Nanobody designs against the bacterial endoribonuclease Cas2

The starting design is a 122-residue nanobody set against a helix and a strand of Cas2, a bacterial CRISPR-associated protein. All structures and outcomes here come from computation, not from laboratory measurement.

Target sequence: MSTRGWYLVAYDVRDDARLRRTAKLLEGYGERVQYSVFRCHLSTREEEKLRWDLTRLLVKEDGWLIVPVCESCIKRLRKRDTRAAWPEDPPGHVII

Starting nanobody: QVQLVESGGGLVQAGGSLRLSCAASGRTSIIDAVGWFRQAPGKERDIVAAIRAESGSTYYADSVKGRFTISRDNAKNTVYLQMNSLKPEDTAVYYCNAILKYGGLTVYTSSWGQGTQVTVSS

The two are predicted to dock like this:
């Protein structure tokens, strides 16, 4: 509940307006790393909220996935690719 | 392939209760989760509560936490939303929808239905 984890969020949206709305939604949750891929640092509650935000925005012809990324996988990513370097975890408190 | 039908809406005074039903039919085995949404006039449809099919874990929007309870009856393939301590701001059309898994990693939504109207008078 109080722990936050990293997720990759990918989507396949078949309408330009919904595509723009999906990207804008995801900018509130994380950072874009490819055209239709974001990386997000989320609590369990935030991850659930995101699933349902996508559901309300999208229609049955659209698809998405949310993939949790384990800490050991993140360490390997940080060592490998400087162009898409995985950021360090944010501080344990945030300004609201 | 999956059909969801909402029912149980109506007119109720503030402080009252209603129970909504979301009856599922078709390929119900591919349902990963069911969510209740609501849409007031001029507003976007927004999540109210949800339940995952396998684990039974629940999610509630802050505005309804403590007042609404989502549950399921596996024998009837039905998900319920018990709404207590209703307020005028709960007035909306309520919808259920589902997250579906077909195989692979990508998930999809089901189709949106007609919804069921809930009106809370003061």

Numbering runs sequentially along each chain, without an antibody numbering scheme. On the helix, target Trp52 is surrounded by binder Ala33, Phe37, Ile47, Ala50 and Ile99. Binder Asp32, Glu44, Arg52 and Asp62 form salt bridges nearby. The binder's CDR3 loop runs along the strand, where its Val107 makes a backbone hydrogen bond with target Trp64.

Design 1. Arg52Thr + Ser110Arg. Binder Arg52, in CDR2, forms salt bridges with target Glu47 and Glu48 but also lies against the like-charged Arg51. In CDR3, Ser110 grazes target Lys60. Predicted binding is much weaker than for the starting design, and no reliable pose emerges. Lost salt bridges or a new positive charge near Lys60 could be responsible, but the two cannot be separated.

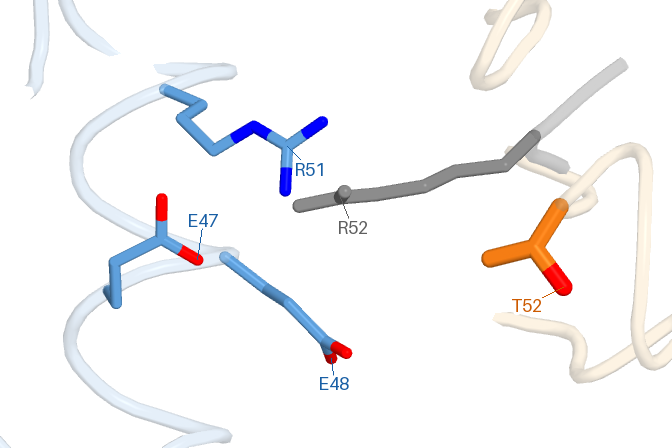
Arg52Thr beside target Glu47, Glu48 and Arg51, with the old side chain gray, the new one orange and the target's residues blue. The close-ups each come from a single predicted structure, whose polar contacts are dashed; the text follows the consensus of the predictions, so the two can differ.

Design 2. Tyr108Asp. This CDR3 tyrosine rests against target Asp62 and Gly63. The change is predicted to be harmful, and the binder's placement becomes uncertain. Aspartate gives up a broad packing surface and brings a negative charge toward Asp62, both plausible costs.

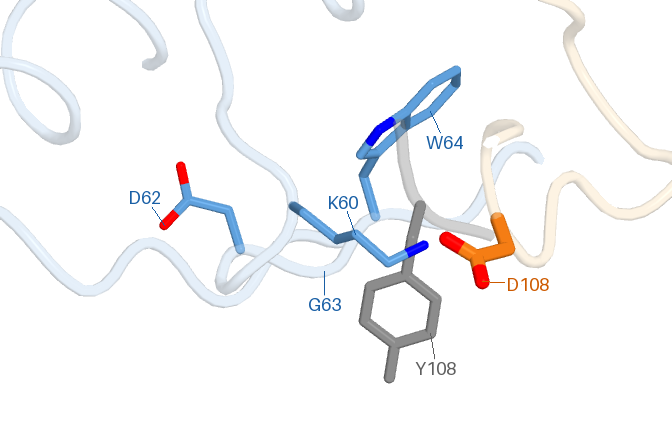
Tyr108Asp with target Lys60, Asp62, Gly63 and Trp64.

Design 3. Gly35Ser + Leu105Ala. Binder Gly35, in CDR1, lies at the edge of target Trp52, while Leu105 in CDR3 brushes target Trp64 and Leu65. The modelled interaction gets weaker, with no dependable pose. Such light contacts explain little, though a side chain at 35 might crowd the tryptophan.

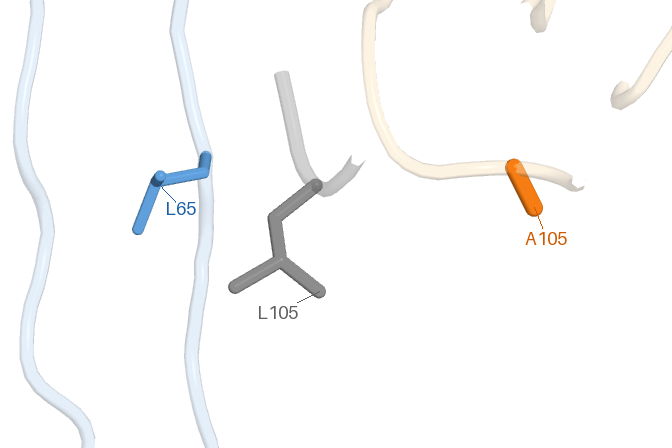
Leu105Ala near target Leu65, with the variant laid onto the earlier design's pose.

Design 4. Ala50Tyr + Arg52Gln + Ile99Asp. Binder Ala50 touches target Trp52, Arg52 pairs with target Glu47 and Glu48, and Ile99 contacts target Arg51, Trp52 and Trp64. Together the changes are predicted to weaken binding greatly. The model cannot place the binder with confidence. A bulky ring at 50 and a charge at 99 could each disrupt the nonpolar packing around Trp52.

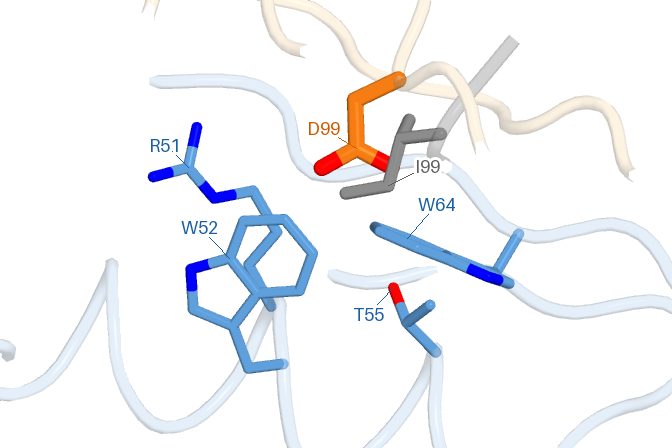
Ile99Asp among target Arg51, Trp52, Thr55 and Trp64.

Design 5. Tyr108Asn + Ser111Gln. Binder Tyr108 covers target Asp62 and Gly63, and Ser111 only skims target Lys60. Predicted binding is weaker, and the pose is unresolved. Asparagine is neutral, so losing the ring may matter apart from charge, although the second change clouds that reading.

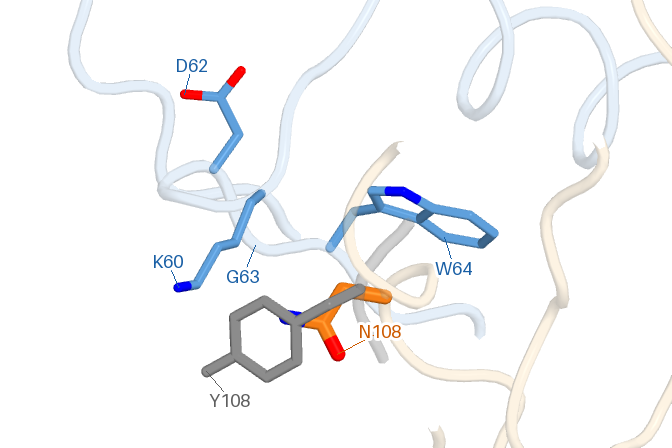
Tyr108Asn with target Lys60, Asp62, Gly63 and Trp64.

Design 6. Val107Tyr. Binder Val107 lies against target Trp64 and shares a backbone hydrogen bond with it. The change is predicted to weaken binding, leaving no trustworthy pose. Tyrosine can make the same backbone bond, so the larger ring may simply fit poorly with the loop arranged as it is here.

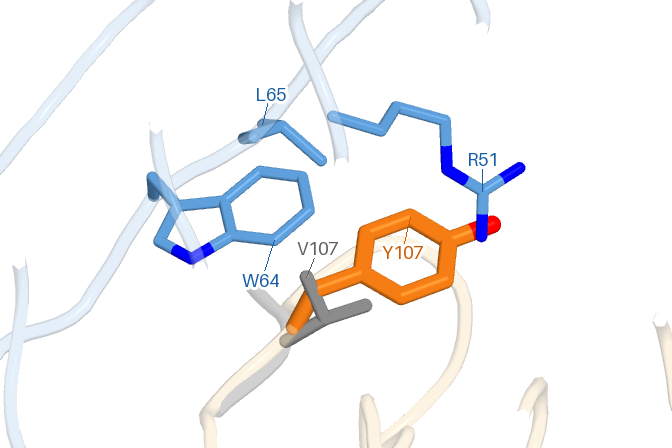
Val107Tyr near target Arg51, Trp64 and Leu65.

Design 7. Gly35Ala + Tyr108Asn. Binder Gly35 borders target Trp52, and Tyr108 meets target Asp62 and Gly63. The modelled interaction gets much weaker, without a settled pose. The drop exceeds that of design 5, which shares Tyr108Asn, hinting that even a methyl group at 35 is unwelcome.

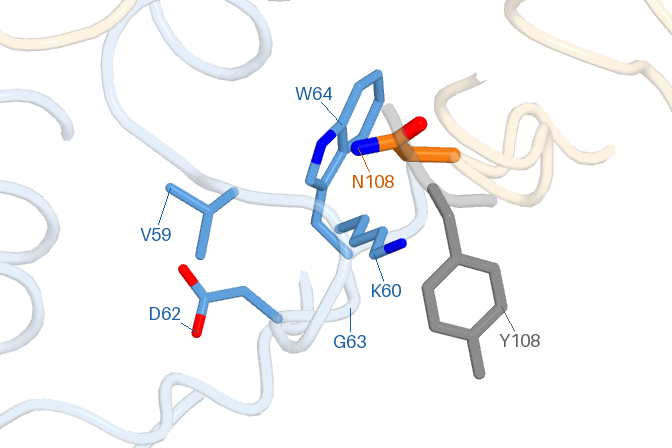
Tyr108Asn with target Val59, Lys60, Asp62, Gly63 and Trp64.

Design 8. Arg52Glu + Asn97Pro + Val107Tyr. Binder Arg52 sits between the attraction of target Glu47 and Glu48 and the repulsion of Arg51. In CDR3, Asn97 touches target Thr55 and Val107 pairs with target Trp64. Predicted binding is much stronger, and this becomes the best design so far. Glu52 forms a salt bridge with target Arg51, despite lying near Glu48. Pro97 meets target Trp52, and Tyr107 lies on target Gly63 and Leu65. The backbone bond to Trp64 passes to binder Tyr108, and binder Thr106 gains hydrogen bonds to the backbone of target Ile66. CDR3 appears to have slid into a more extensive pairing with the strand. Since Val107Tyr alone is predicted to be harmful, the gain seems to need one or both of the other changes.

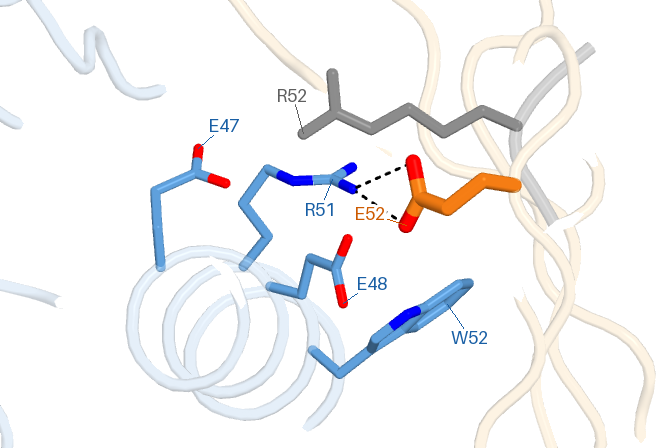
Arg52Glu with target Glu47, Glu48, Arg51 and Trp52.

Design 9. Gly35Glu + Tyr108Met + Ser110Thr. Binder Gly35 adjoins target Trp52. Tyr108 now contacts target Arg51 and Trp64, and Ser110 touches target Thr55. Against design 8, the set is predicted to be very harmful, and no clear pose forms. A charge beside Trp52 and the loss of the ring at 108 are both credible causes.

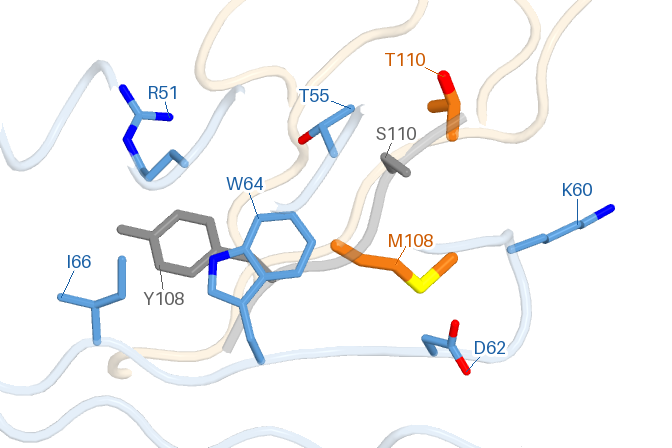
Tyr108Met and Ser110Thr near target Arg51, Thr55 and Trp64, with the variant laid onto the earlier design's pose.

Design 10. Thr58Val. This CDR2 threonine has only marginal contact with target Arg45. The change is predicted to be harmless but brings no gain, so it is not kept. Valine makes no consistent target contact, suggesting that this peripheral side chain contributes little.

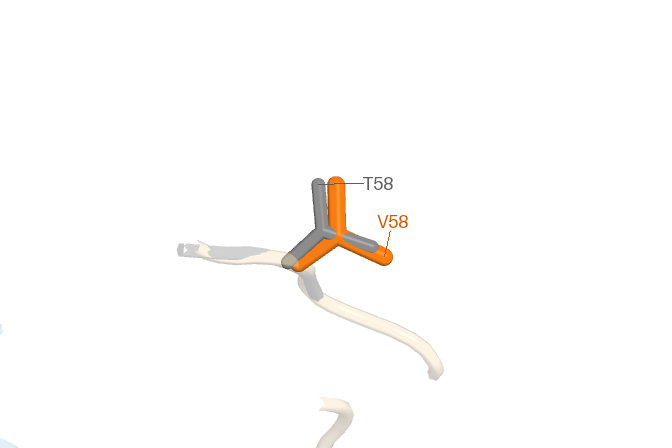
Thr58Val, with no target residue close enough to be drawn.

Design 11. Ala33Leu + Thr109Ile. Binder Ala33, in CDR1, sits against target Trp52, while Thr109 lightly touches target Asp62, Gly63 and Trp64. Predicted binding is far weaker, and the binder has no well-defined position. Leucine may be too large for the space beside Trp52, though a cost from Ile109 cannot be excluded.

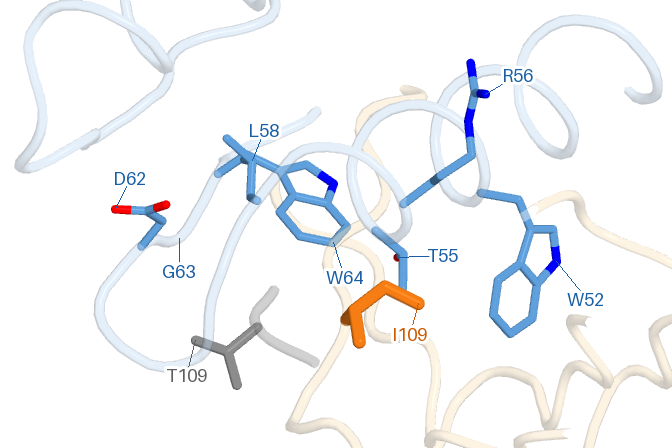
Thr109Ile near target Asp62, Gly63 and Trp64, with the variant laid onto the earlier design's pose.

Design 12. Ala33Ser + Gly35Leu + Ser57Ala. Binder Ala33 and Gly35 flank target Trp52, and Ser57 in CDR2 just reaches target Arg45. The modelled interaction gets much weaker, with no convincing pose. Every replacement of Gly35 so far accompanies a predicted loss, which suggests that the tryptophan needs this space, although none is tested alone.

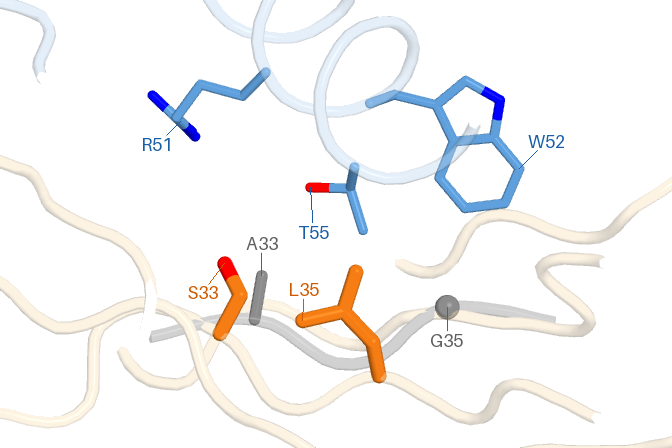
Ala33Ser and Gly35Leu with target Arg51, Trp52 and Thr55.

Design 13. Val34Leu + Glu52Lys + Ser57Trp. Binder Val34 and Ser57 make slight contact with target Trp52 and Arg45, respectively, and Glu52 pairs with target Arg51. The combination is predicted to weaken binding. Leu34 stays marginal, Trp57 reaches target Glu48, and Lys52 forms a salt bridge with Glu48 but lies near Arg51. Pairing with Arg51 may be worth more than pairing with Glu48, though the charge reversal is not isolated.

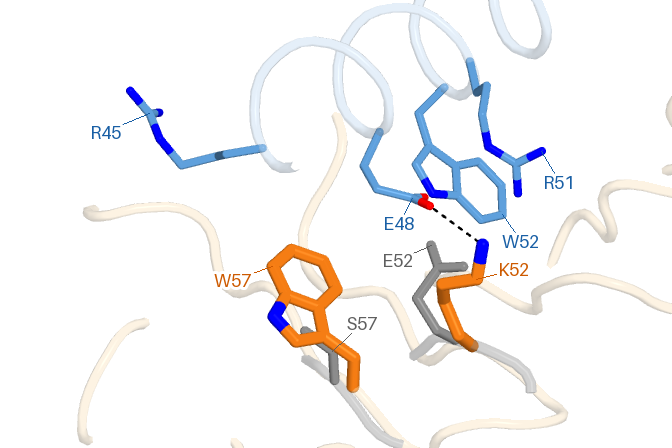
Glu52Lys and Ser57Trp with target Arg45, Glu48, Arg51 and Trp52.

Design 14. Tyr107Lys. Binder Tyr107 lies across target Gly63 and Leu65. Predicted binding is weaker. Lysine loses both contacts and only brushes target Trp64, probably because a flexible, charged chain covers this flat, nonpolar patch less well than a ring.

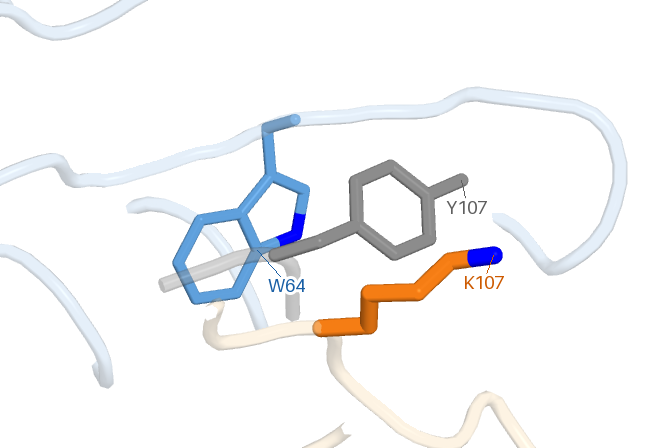
Tyr107Lys near target Trp64, with the old binder laid onto the new pose.

Design 15. Val34Tyr + Tyr59Phe + Pro97Val. Binder Val34 skims target Trp52, Tyr59 in CDR2 skims target Arg45, and Pro97 rests on Trp52. Predicted binding is essentially unchanged, and design 8 remains the best design so far. Val97 keeps the Trp52 contact, Tyr34 stays marginal, Phe59 has no regular partner, and binder Ser110 leaves target Thr55. Another small nonpolar residue can apparently stand in for proline at 97.

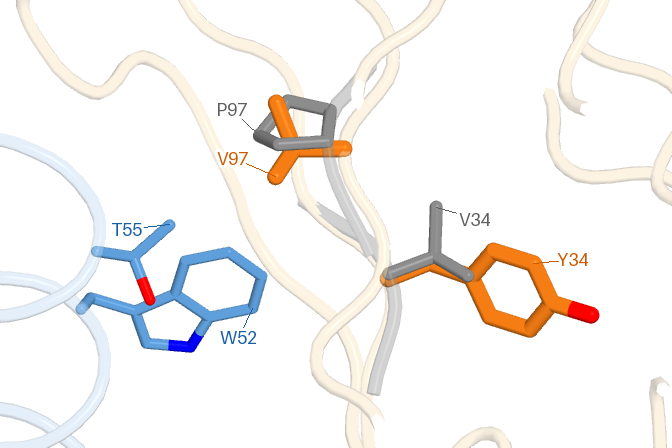
Pro97Val and Val34Tyr with target Trp52 and Thr55.

Design 16. Ile99Gln + Tyr107Val. Binder Ile99 contacts target Arg51 and Trp52, and Tyr107 covers target Gly63 and Leu65. The pair is predicted to be harmful. Gln99 keeps its neighbors and adds hydrogen bonds to target Arg51 and Thr55, but Val107 retains only Leu65, and binder Thr106 loses one bond to target Ile66. The new polar contacts may not repay the poorer fit along the strand.

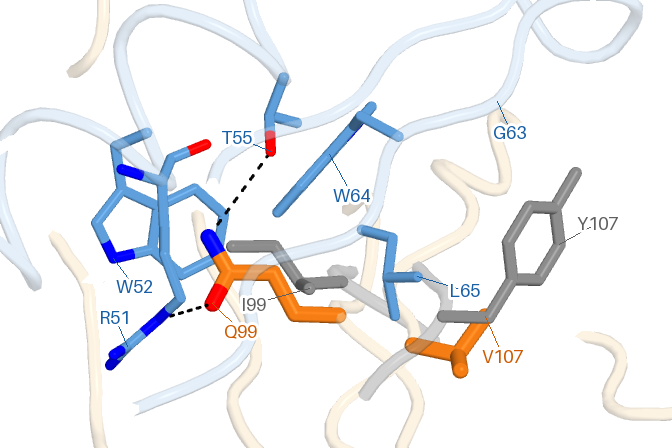
Ile99Gln and Tyr107Val with target Arg51, Trp52, Thr55, Gly63 and Leu65.

Design 17. Val34Pro. Binder Val34 has only glancing contact with target Trp52. The modelled interaction gets far weaker, and the pose becomes unreliable. Since design 15 tolerates tyrosine here, the likely problem is the backbone: proline removes an amide hydrogen and could distort the stretch carrying binder Ala33 and Gly35.

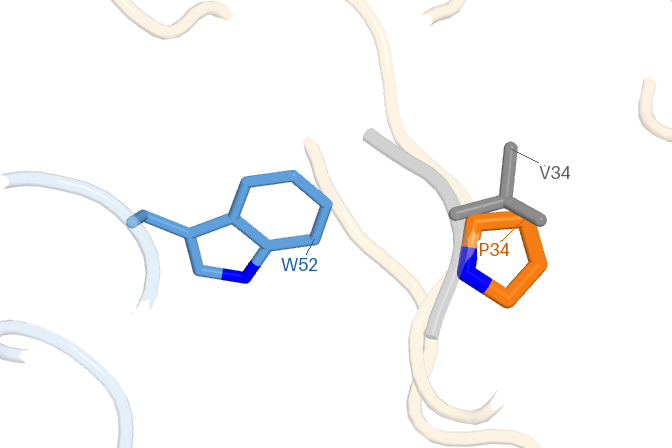
Val34Pro near target Trp52, with the variant laid onto the earlier design's pose.

Design 18. Tyr102His. This CDR3 tyrosine has no persistent contact with the target. The change is predicted to be helpful and is carried forward into the best design so far. Histidine has no persistent contact either, and a salt bridge between binder Asp46 and target Arg56 disappears. The contacts do not explain the gain.

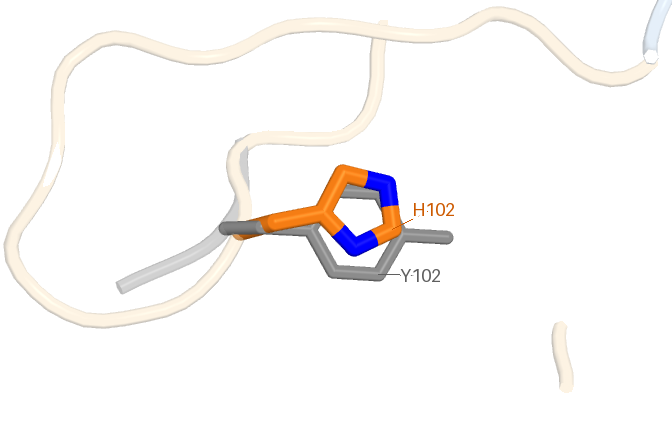
Tyr102His, with no target residue close enough to be drawn.

Design 19. Thr106Asn + Ser110Val. Binder Thr106 hydrogen-bonds to the backbone of target Ile66, and Ser110 touches target Thr55. The pair is predicted to strengthen binding over design 18, and both changes are kept. Asn106 preserves the bonds to Ile66, while Val110 contacts target Thr55, Leu58, Val59 and Trp64. Binder Trp112 gains a hydrogen bond to the backbone of Thr55, and Pro97 moves from target Trp52 to Thr55. Filling the nonpolar hollow between helix and strand is the likeliest benefit, though neither change is tested alone.

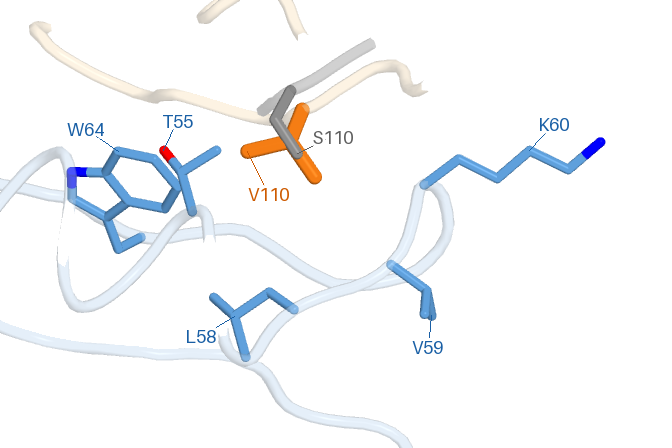
Ser110Val among target Thr55, Leu58, Val59, Lys60 and Trp64.

Design 19 is the best overall, with a confidently modelled interface and much stronger predicted binding than the start. It carries Arg52Glu + Asn97Pro + Tyr102His + Thr106Asn + Val107Tyr + Ser110Val.

Final nanobody: QVQLVESGGGLVQAGGSLRLSCAASGRTSIIDAVGWFRQAPGKERDIVAAIEAESGSTYYADSVKGRFTISRDNAKNTVYLQMNSLKPEDTAVYYCPAILKHGGLNYYTVSWGQGTQVTVSS

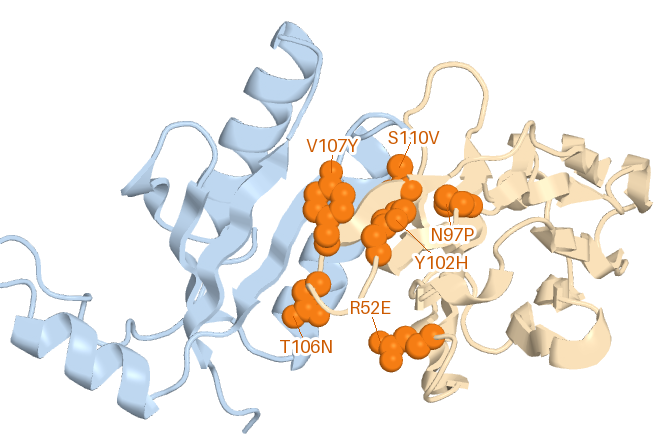
The whole final complex, with the target pale blue, the binder pale orange and the side chains that differ from the start as orange spheres.

On the helix, the predictions favor a nonpolar cradle for target Trp52, built from binder Ala33, Phe37, Ile47, Ala50 and Ile99, with glycine at 35 and proline or valine nearby at 97. Acidic binder residues suit the flanking arginines, with Asp32 pairing with target Arg51 and Glu44 with target Arg56. Glutamate at binder position 52 belongs to the favored designs, but its salt bridge is absent from the final model, so its role is less certain.

Along the strand, the predictions favor backbone pairing of binder 106 with target Ile66 and of binder 108 with target Trp64, supported by tyrosines at 107 and 108. Valine at 110 suits the hollow formed by target Thr55, Leu58, Val59 and Trp64, with binder Trp112 alongside Thr55. Histidine at 102 is preferred for reasons that remain unclear.

The clearest changes to avoid in the binder are proline at 34, lysine at 107 and aspartate at 108. Evidence from combined changes also argues against any side chain at 35, added bulk at 33 or 50, and polar residues at 99.